The target is the toxin RelG from Cyanobacteriota.

Target sequence: MDYSIKISKSVQKQIDNLPNPIKSRILEKIKDLSIEPRPSGVVELKNSDYEYRLPVGDYRVRYEIDDPKQAILILQCKHRKDVYR

Starting antibody Fv, numbered sequentially along each chain: VH: QVQLVQSGAEVKKPGSSVKVSCKASGGSFIIYGYSWVRQAPGQGLEWMGGIYLLLGTLNYAQKFQGRVTITADESTSTAYMELSSLRSEDTAVYYCARHNLYFDSKKDHNSYAMEIWGQGTTVTVSS VL: QSALTQPASVSASPGQSITISCTGTSSDIGGYNGVSWYQQHPGKAPKLLIFDVKKRASGVSHRFSGSKSGNTASLTISGLQAEDEADYYCASYLEEVRFVFGTGTKVTVL

This is the structural model for those sequences.
């Protein structure tokens, strides 16, 4: 049973600005979330019941899982150095 | 800057099929949705169907169900629309349009609009 | 799904304001906030004016504004100018990447 994936307008812009080698890897990892919303290596964020951070090389994909609706919302896709800005 | 460039005009006989291409340049092809919209001479816009590539979502307007096939080729960033069993009333300009997929972070508010449009492809169906 | 209902034509003099209605049902306009408006000049592709009921697309004049009440969305053009003479279409986004257009309104600047 596959999860739906939603990407916000701001994340669409972030993905558009990625260099191609890492962009393809990130897109494949995002696709994989529809089958396995909590892959190995994902980090559950403190003080959030539903937010996770998926490392992909030097980049981090932050997302939210809504298990009752079987939906994943991609919230941010940034280089690890830019995550705290 | 994003552009959608469509294939050239076509003249077809009744009963045949037409396949129109829509090549996207700029942006990340698979994270957007793509719609096909037609407009017969002197008439309004008519949504035919659309595809959301990241999740493989594909929908057709009921009027075209069974005659329209929408596909995409990720490697060439190209969407396609094929309309079969052509009739004279299928004479129209066929547009592709990219939707920016947008939703509120509160999960229940989605907004999509056809922001980027191709130049249109004229298909003429005549004997 | 039936097209959304728009008036066939609206006309006014330069400087006046006009409002174009777009009426649907609780299954489209009334149930979702995905109303968008498009302007089309003769021989040209449509151009997005308004999305999400009332948000203007980039570069669109503040003379264009949108609203919704119940099952009816509205586009208002204030300070009407000659270049506003065009066809105008509403559309409603439905879930699952589906759209339905309105019947279209021809705006004539007198």
């Amino acid at each position: 049973m596959d999860y739906s994936i939603k990407i916000s307008k701001s994340v669409q812009k972030q993905i558009d600005n990625l260099p191609n080698p890492i962009k393809s890897r990130i897109l494949e990892k995002i696709k994989d979330l529809s089958i396995e919303p909590r892959p190995s290596g994902v980090v559950e964020l403190k003080n959030s019941d539903y937010e996770y951070r998926l490392p992909v090389g030097d980049y981090r994909v932050r997302y939210e899982i809504d298990d009752p609706k079987q939906a994943i919302l991609i919230l941010q896709c940034k280089h690890r150095k830019d995550v705290y800005r | 800057q994003v552009q959608l460039v469509q294939s050239g005009a076509e003249v077809k006989k009744p009963g045949s099929s037409v396949k129109v291409s829509c090549k996207a340049s700029g942006g990340s092809f698979i994270i957007y949705g793509y719609s096909w919209v037609r407009q017969a001479p002197g008439q309004g816009l008519e949504w035919m169907g659309g595809i959301y590539l990241l999740l493989g979502t594909l929908n057709y307007a009921q009027k075209f169900q069974g005659r329209v096939t929408i596909t995409a080729d990720e490697s060439t960033s190209t969407a396609y629309m094929e309309l079969s069993s052509l009739r004279s009333e299928d004479t129209a300009v066929y547009y592709c349009a990219r939707h920016n997929l947008y939703f509120d972070s509160k999960k229940d508010h989605n907004s999509y609009a056809m922001e980027i449009w191709g130049q249109g492809t004229t298909v003429t169906v005549s004997s | 799904q039936s097209a959304l209902t728009q008036p066939a034509s609206v006309s006014a003099s330069p400087g006046q304001s006009i409002t174009i209605s777009c009426t649907g049902t609780s299954s489209d306009i009334g149930g979702y906030n995905g109303v968008s408006w498009y302007q089309q000049h003769p021989g040209k592709a449509p151009k997005l004016l308004i999305f999400d009921v009332k948000k203007r697309a980039s570069g669109v004049s503040h003379r264009f504004s949108g609203s919704k009440s119940g099952n009816t969305a509205s586009l208002t053009i204030s300070g009407l100018q000659a270049e506003d003479e065009a066809d105008y279409y509403c559309a409603s986004y439905l879930e699952e990447v589906r759209f339905v257009f309105g019947t279209g309104t021809k705006v004539t600047v007198l």

All structures and binding outcomes described here are computed predictions rather than measurements.

What happens with heavy-chain Y32G, in CDR-H1?

Result: Predicted binding is essentially unchanged, and the parent sequence stays. Tyrosine rests against target Q12 and D16 and hydrogen-bonds to D16, whereas glycine makes no lasting contact. Heavy-chain S28 and I31 lose hydrogen bonds too. The contacts do not explain why these losses cost so little.

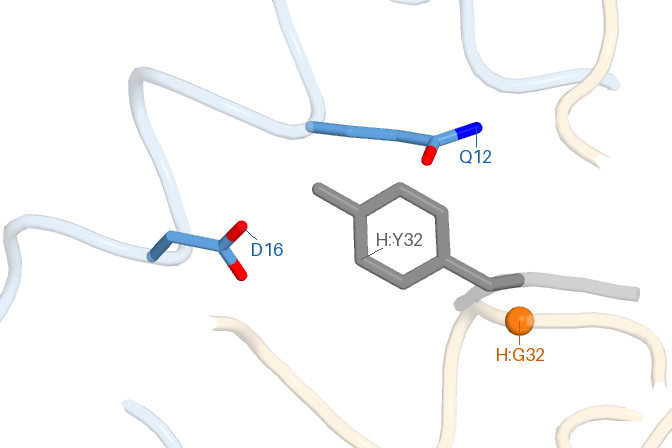
Heavy-chain Y32G beside target Q12 and D16, with the old side chain gray, the new one orange and target residues blue. Only one of the repeated predictions is pictured each time, with dashes for its possible hydrogen bonds; the text follows the consensus of the predictions, so the two can differ.

How does heavy-chain N100K/F103L, in CDR-H3, fare?

Result: Predicted binding is weaker. In the parent sequence, N100 grazes target K9 and Q12, and F103 lies against target L73. The variant cannot be placed reliably, so its contacts are unknown. A lysine near target K9 might be repelled, but either edit could be responsible.

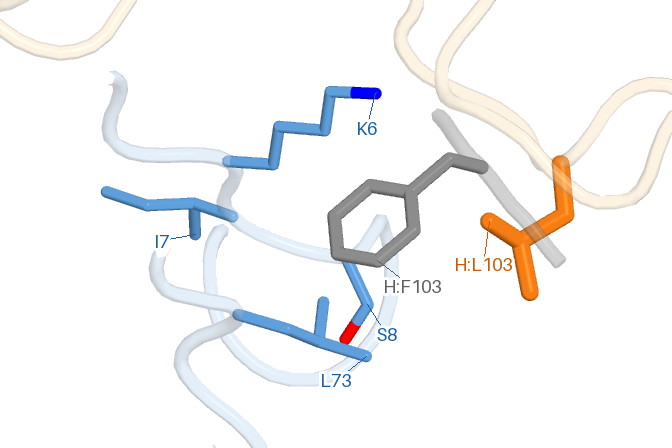
Heavy-chain F103L, laid onto the parent sequence's pose, near target K6, I7, S8 and L73.

What about heavy-chain Y32F/L101Q, spanning CDR-H1 and CDR-H3?

Result: The pair is predicted to destabilize the complex, and its pose is uncertain. Phenylalanine lacks the hydroxyl that can bond to target D16, while glutamine replaces a leucine brushing target I7, S8, K9 and Q12. Since glycine was tolerated at position 32, suspicion leans toward L101Q, though it is untested alone.

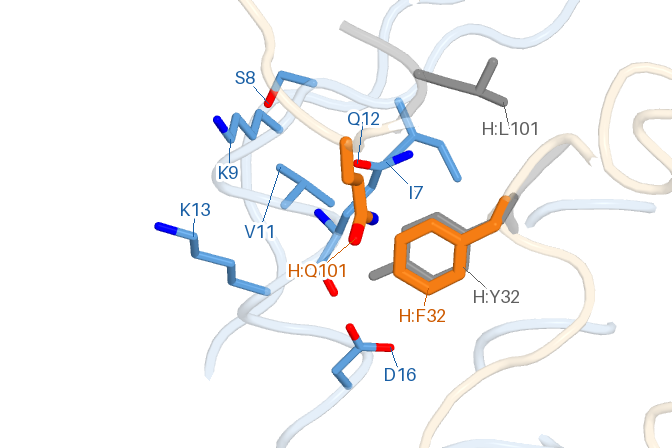
Heavy-chain Y32F/L101Q, laid onto the parent sequence's pose, near target I7, S8, K9, Q12 and D16.

What does heavy-chain L101I/Y102P do in CDR-H3?

Result: Predicted binding is reduced, with no dependable pose. Proline removes the ring that leans on target K9, and isoleucine branches closer to the backbone than leucine. Both restrict the backbone and may distort the loop.

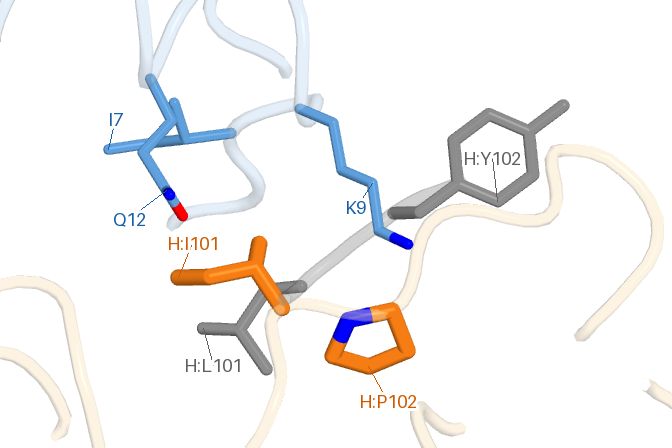
Heavy-chain L101I/Y102P near target I7, K9 and Q12.

How does the complex respond to heavy-chain G27K/F103Q?

Result: Predicted binding is weaker, and the variant's placement is unresolved. G27, in CDR-H1, only skims target D16, and a lysine there brings charge but less backbone freedom. Glutamine replaces the ring against target L73 with a polar group. Their effects cannot be separated.

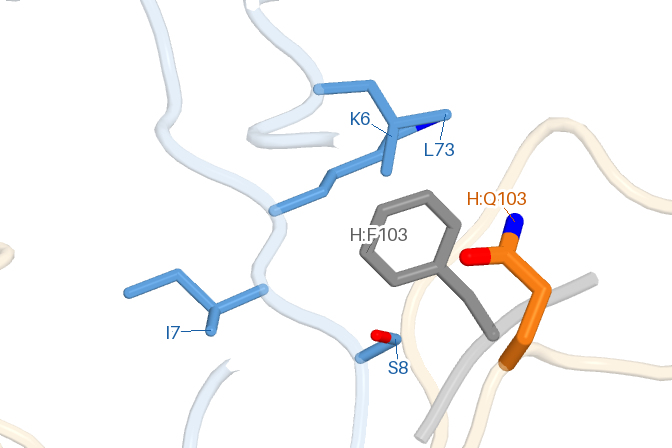
Heavy-chain F103Q near target K6, I7, S8 and L73.

What happens with heavy-chain N100R alone?

Result: This edit is predicted to destabilize the complex. No trustworthy pose emerges, but the original asparagine sits near target K9 and Q12. Both long, positive replacements have now fared poorly, suggesting repulsion from target K9 or crowding.

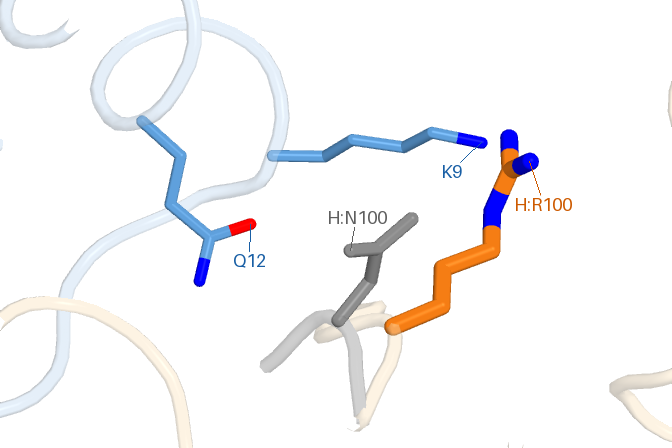
Heavy-chain N100R, laid onto the parent sequence's pose, near target K9 and Q12.

What follows from heavy-chain G27Y/Y32D, both in CDR-H1?

Result: Predicted binding is reduced, and the pose is again in doubt. Both original residues lie near target D16. Aspartate could repel that acid, while tyrosine in place of glycine could crowd the loop.

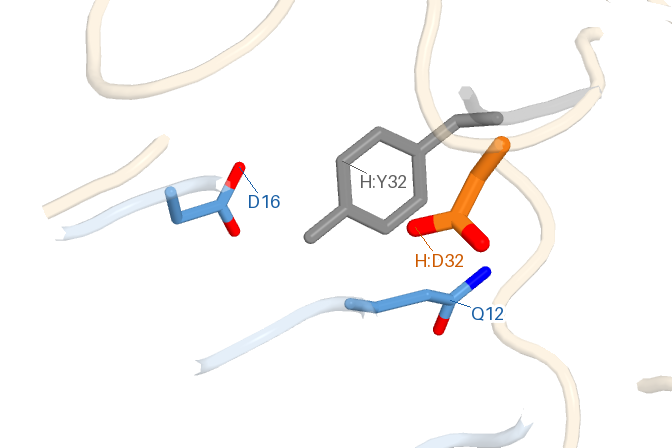
Heavy-chain Y32D, laid onto the parent sequence's pose, near target Q12 and D16.

How does heavy-chain N100Q fare?

Result: Predicted binding is improved, and this variant becomes the parent sequence. Where asparagine made only glancing contact, glutamine settles against target K9 and hydrogen-bonds to target Q12. One extra methylene apparently brings the amide within reach, without the positive charge of lysine or arginine.

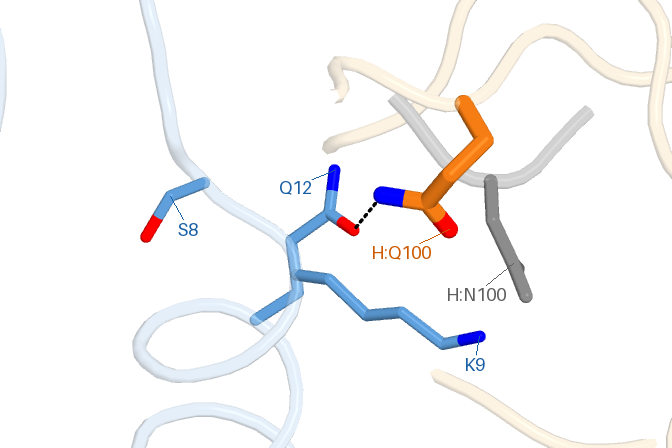
Heavy-chain N100Q near target S8, K9 and Q12.

What does heavy-chain Y32R do?

Result: The edit is predicted to stabilize the complex and is carried forward. In the current parent sequence, tyrosine leans only on target Q12. Arginine keeps that contact and adds a salt bridge to target D16, although heavy-chain I30 slips off target L27. Charge pairing plausibly explains the gain, and fits the poor showing of the aspartate variant.

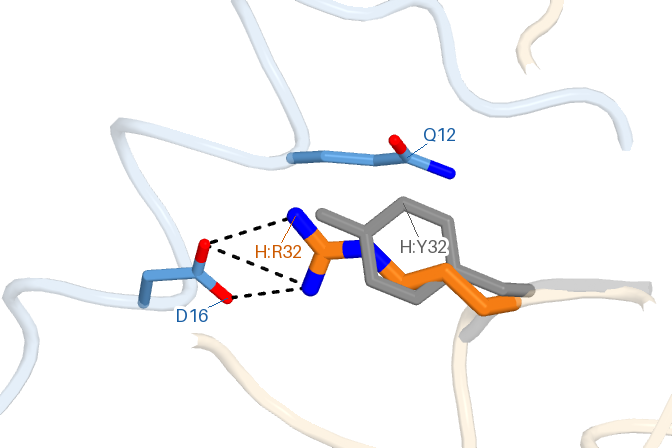
Heavy-chain Y32R beside target Q12 and D16.

What about heavy-chain S28T/F103S, in CDR-H1 and CDR-H3?

Result: Predicted binding is stronger, and both edits join the parent sequence. Threonine retains serine's hydrogen bonds to target D16 and K23. S103 merely brushes target S8 and L73, giving up the ring's packing, while heavy-chain Y102 gains contact with target K9 and heavy-chain K106 with target E64. A small residue may let CDR-H3 settle differently, but this trial cannot apportion credit.

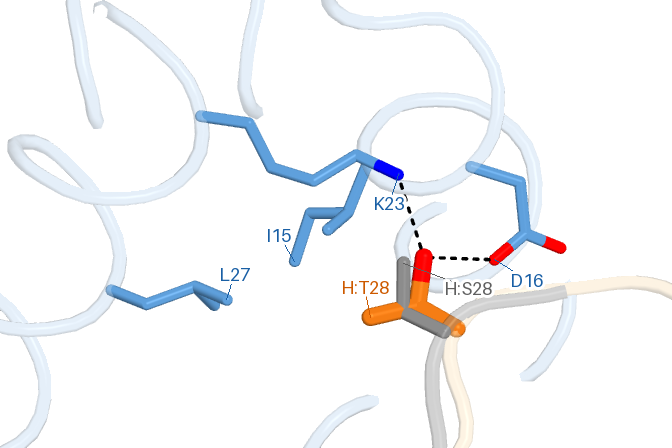
Heavy-chain S28T near target I15, D16, K23 and L27.

How does heavy-chain L55I/S105K, in CDR-H2 and CDR-H3, compare?

Result: Predicted binding is improved, so both edits are kept. Isoleucine covers target strand residues S4 and I5, as leucine did. Serine grazed target E64 and L73, but lysine finds no stable partner. Elsewhere, heavy-chain T28 gains packing against target K23, and heavy-chain Y102 leaves target K9. These shifts offer no clear explanation.

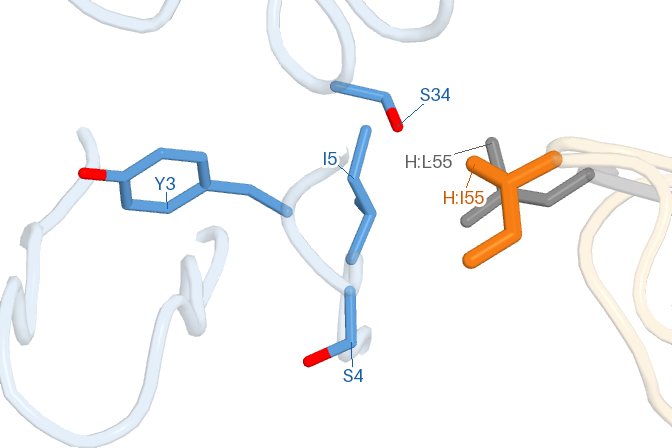
Heavy-chain L55I near target Y3, S4, I5 and S34.

What happens with heavy-chain N110D/Y112D, in CDR-H3?

Result: Predicted binding is much weaker. D110 turns asparagine's hydrogen bond with target K6 into a salt bridge, while D112 loses tyrosine's faint contact with that lysine. Heavy-chain T28 shifts its packing from target K23 to I15, and heavy-chain I31 and Y52 lose their hydrogen bonds to target Q12 and the I5 backbone. One new salt bridge apparently cannot offset disruption across the interface.

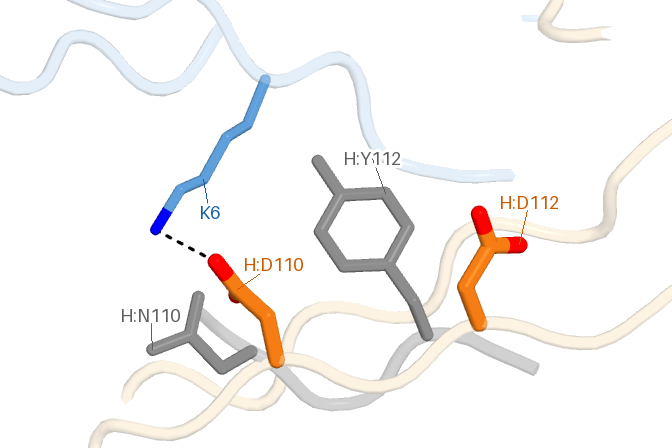
Heavy-chain N110D/Y112D near target K6.

What does the reversion heavy-chain T28S do?

Result: Predicted binding is about the same, and the parent sequence keeps threonine. Serine preserves the hydrogen bonds to target D16 but loses both bonding and packing with target K23. Those contacts thus seem dispensable, hinting that F103S contributed more to the earlier paired gain.

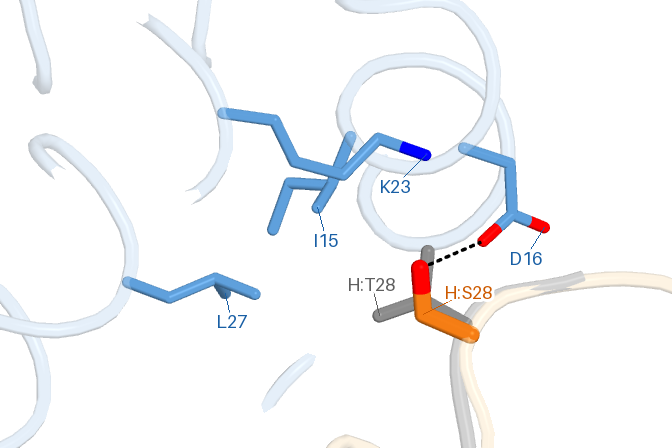
Heavy-chain T28S near target I15, D16, K23 and L27.

What about heavy-chain L101P together with light-chain V97N, in CDR-L3?

Result: The pair is predicted to destabilize the complex severely. L101 by now lies along target K6, I7 and S8 and shares a backbone hydrogen bond with target K9. Proline, which has no backbone NH, only rests against K9. Heavy-chain Y102 takes over the backbone bond and K6 contact, but heavy-chain L54, I55 and Q100 each lose packing. Light-chain position 97 has no lasting target contact in either form, making proline the likelier cause.

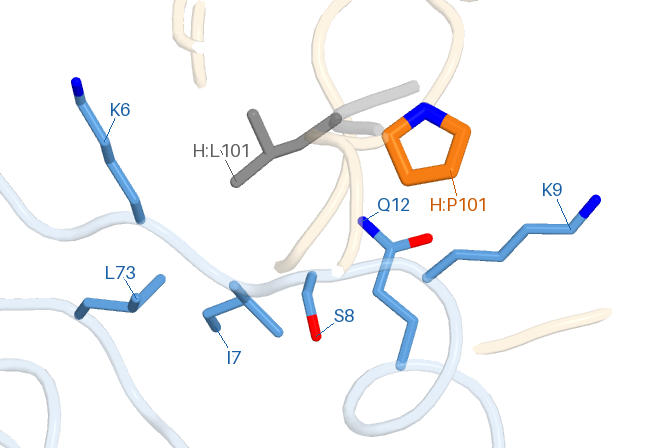
Heavy-chain L101P near target K6, I7, S8, K9, Q12 and L73.

How does heavy-chain Y52F/Y112W, in CDR-H2 and CDR-H3, fare?

Result: Predicted binding is sharply reduced. Without its hydroxyl, residue 52 cannot hydrogen-bond to the target I5 backbone, and tryptophan loses the light touch on target K6. Heavy-chain Y102 and D104 find new contacts, but heavy-chain Q100 loses its bond to target Q12, and heavy-chain L101 leaves target K6 and S8. The missing hydroxyl is a plausible cause, although both variants edited at position 112 did very poorly.

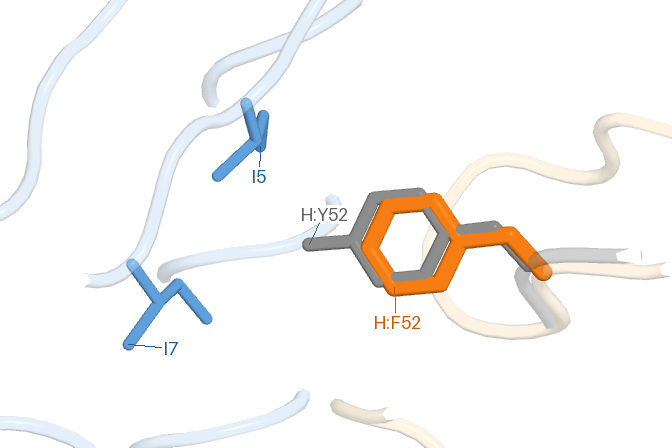
Heavy-chain Y52F near target I5 and I7.

The best design carries heavy-chain S28T/Y32R/L55I/N100Q/F103S/S105K. Its predicted binding is far stronger than the starting design's, and its interface is modelled with confidence.

Final sequence: VH: QVQLVQSGAEVKKPGSSVKVSCKASGGTFIIRGYSWVRQAPGQGLEWMGGIYLLIGTLNYAQKFQGRVTITADESTSTAYMELSSLRSEDTAVYYCARHQLYSDKKKDHNSYAMEIWGQGTTVTVSS VL: QSALTQPASVSASPGQSITISCTGTSSDIGGYNGVSWYQQHPGKAPKLLIFDVKKRASGVSHRFSGSKSGNTASLTISGLQAEDEADYYCASYLEEVRFVFGTGTKVTVL

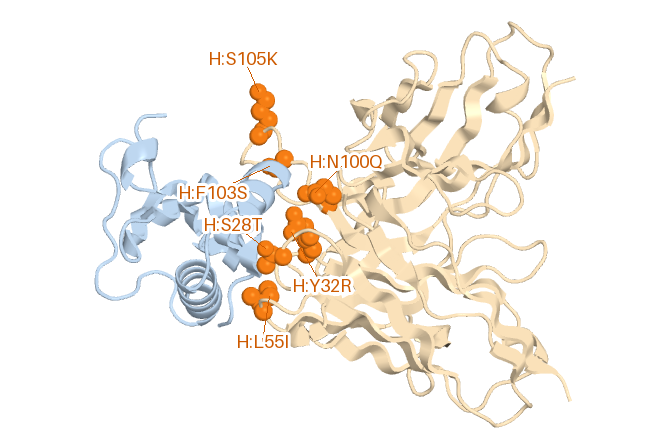
The final complex, with the target pale blue, the binder pale orange and side chains that differ from the start as orange spheres.

What does this target want from a binder? Around target Q12 and D16, the predictions favor arginine at heavy-chain 32, neutral glutamine at heavy-chain 100, and serine or threonine at heavy-chain 28. The two single-edit gains, at 32 and 100, are the firmest lessons.

Hydrophobic heavy-chain I30, I31, L54, I55 and L101 supply packing, chiefly along target S4 to S8 and the neighboring helices, while heavy-chain Y52 bonds to the target backbone. Target K6 pairs with heavy-chain N110 and light-chain E95, and target K9 with heavy-chain E115.

The predictions argue against positive charge at heavy-chain 100. More tentatively, because the edits came in pairs, they disfavor an acid at heavy-chain 32, proline at heavy-chain 101 or 102, and replacing heavy-chain Y52 or Y112.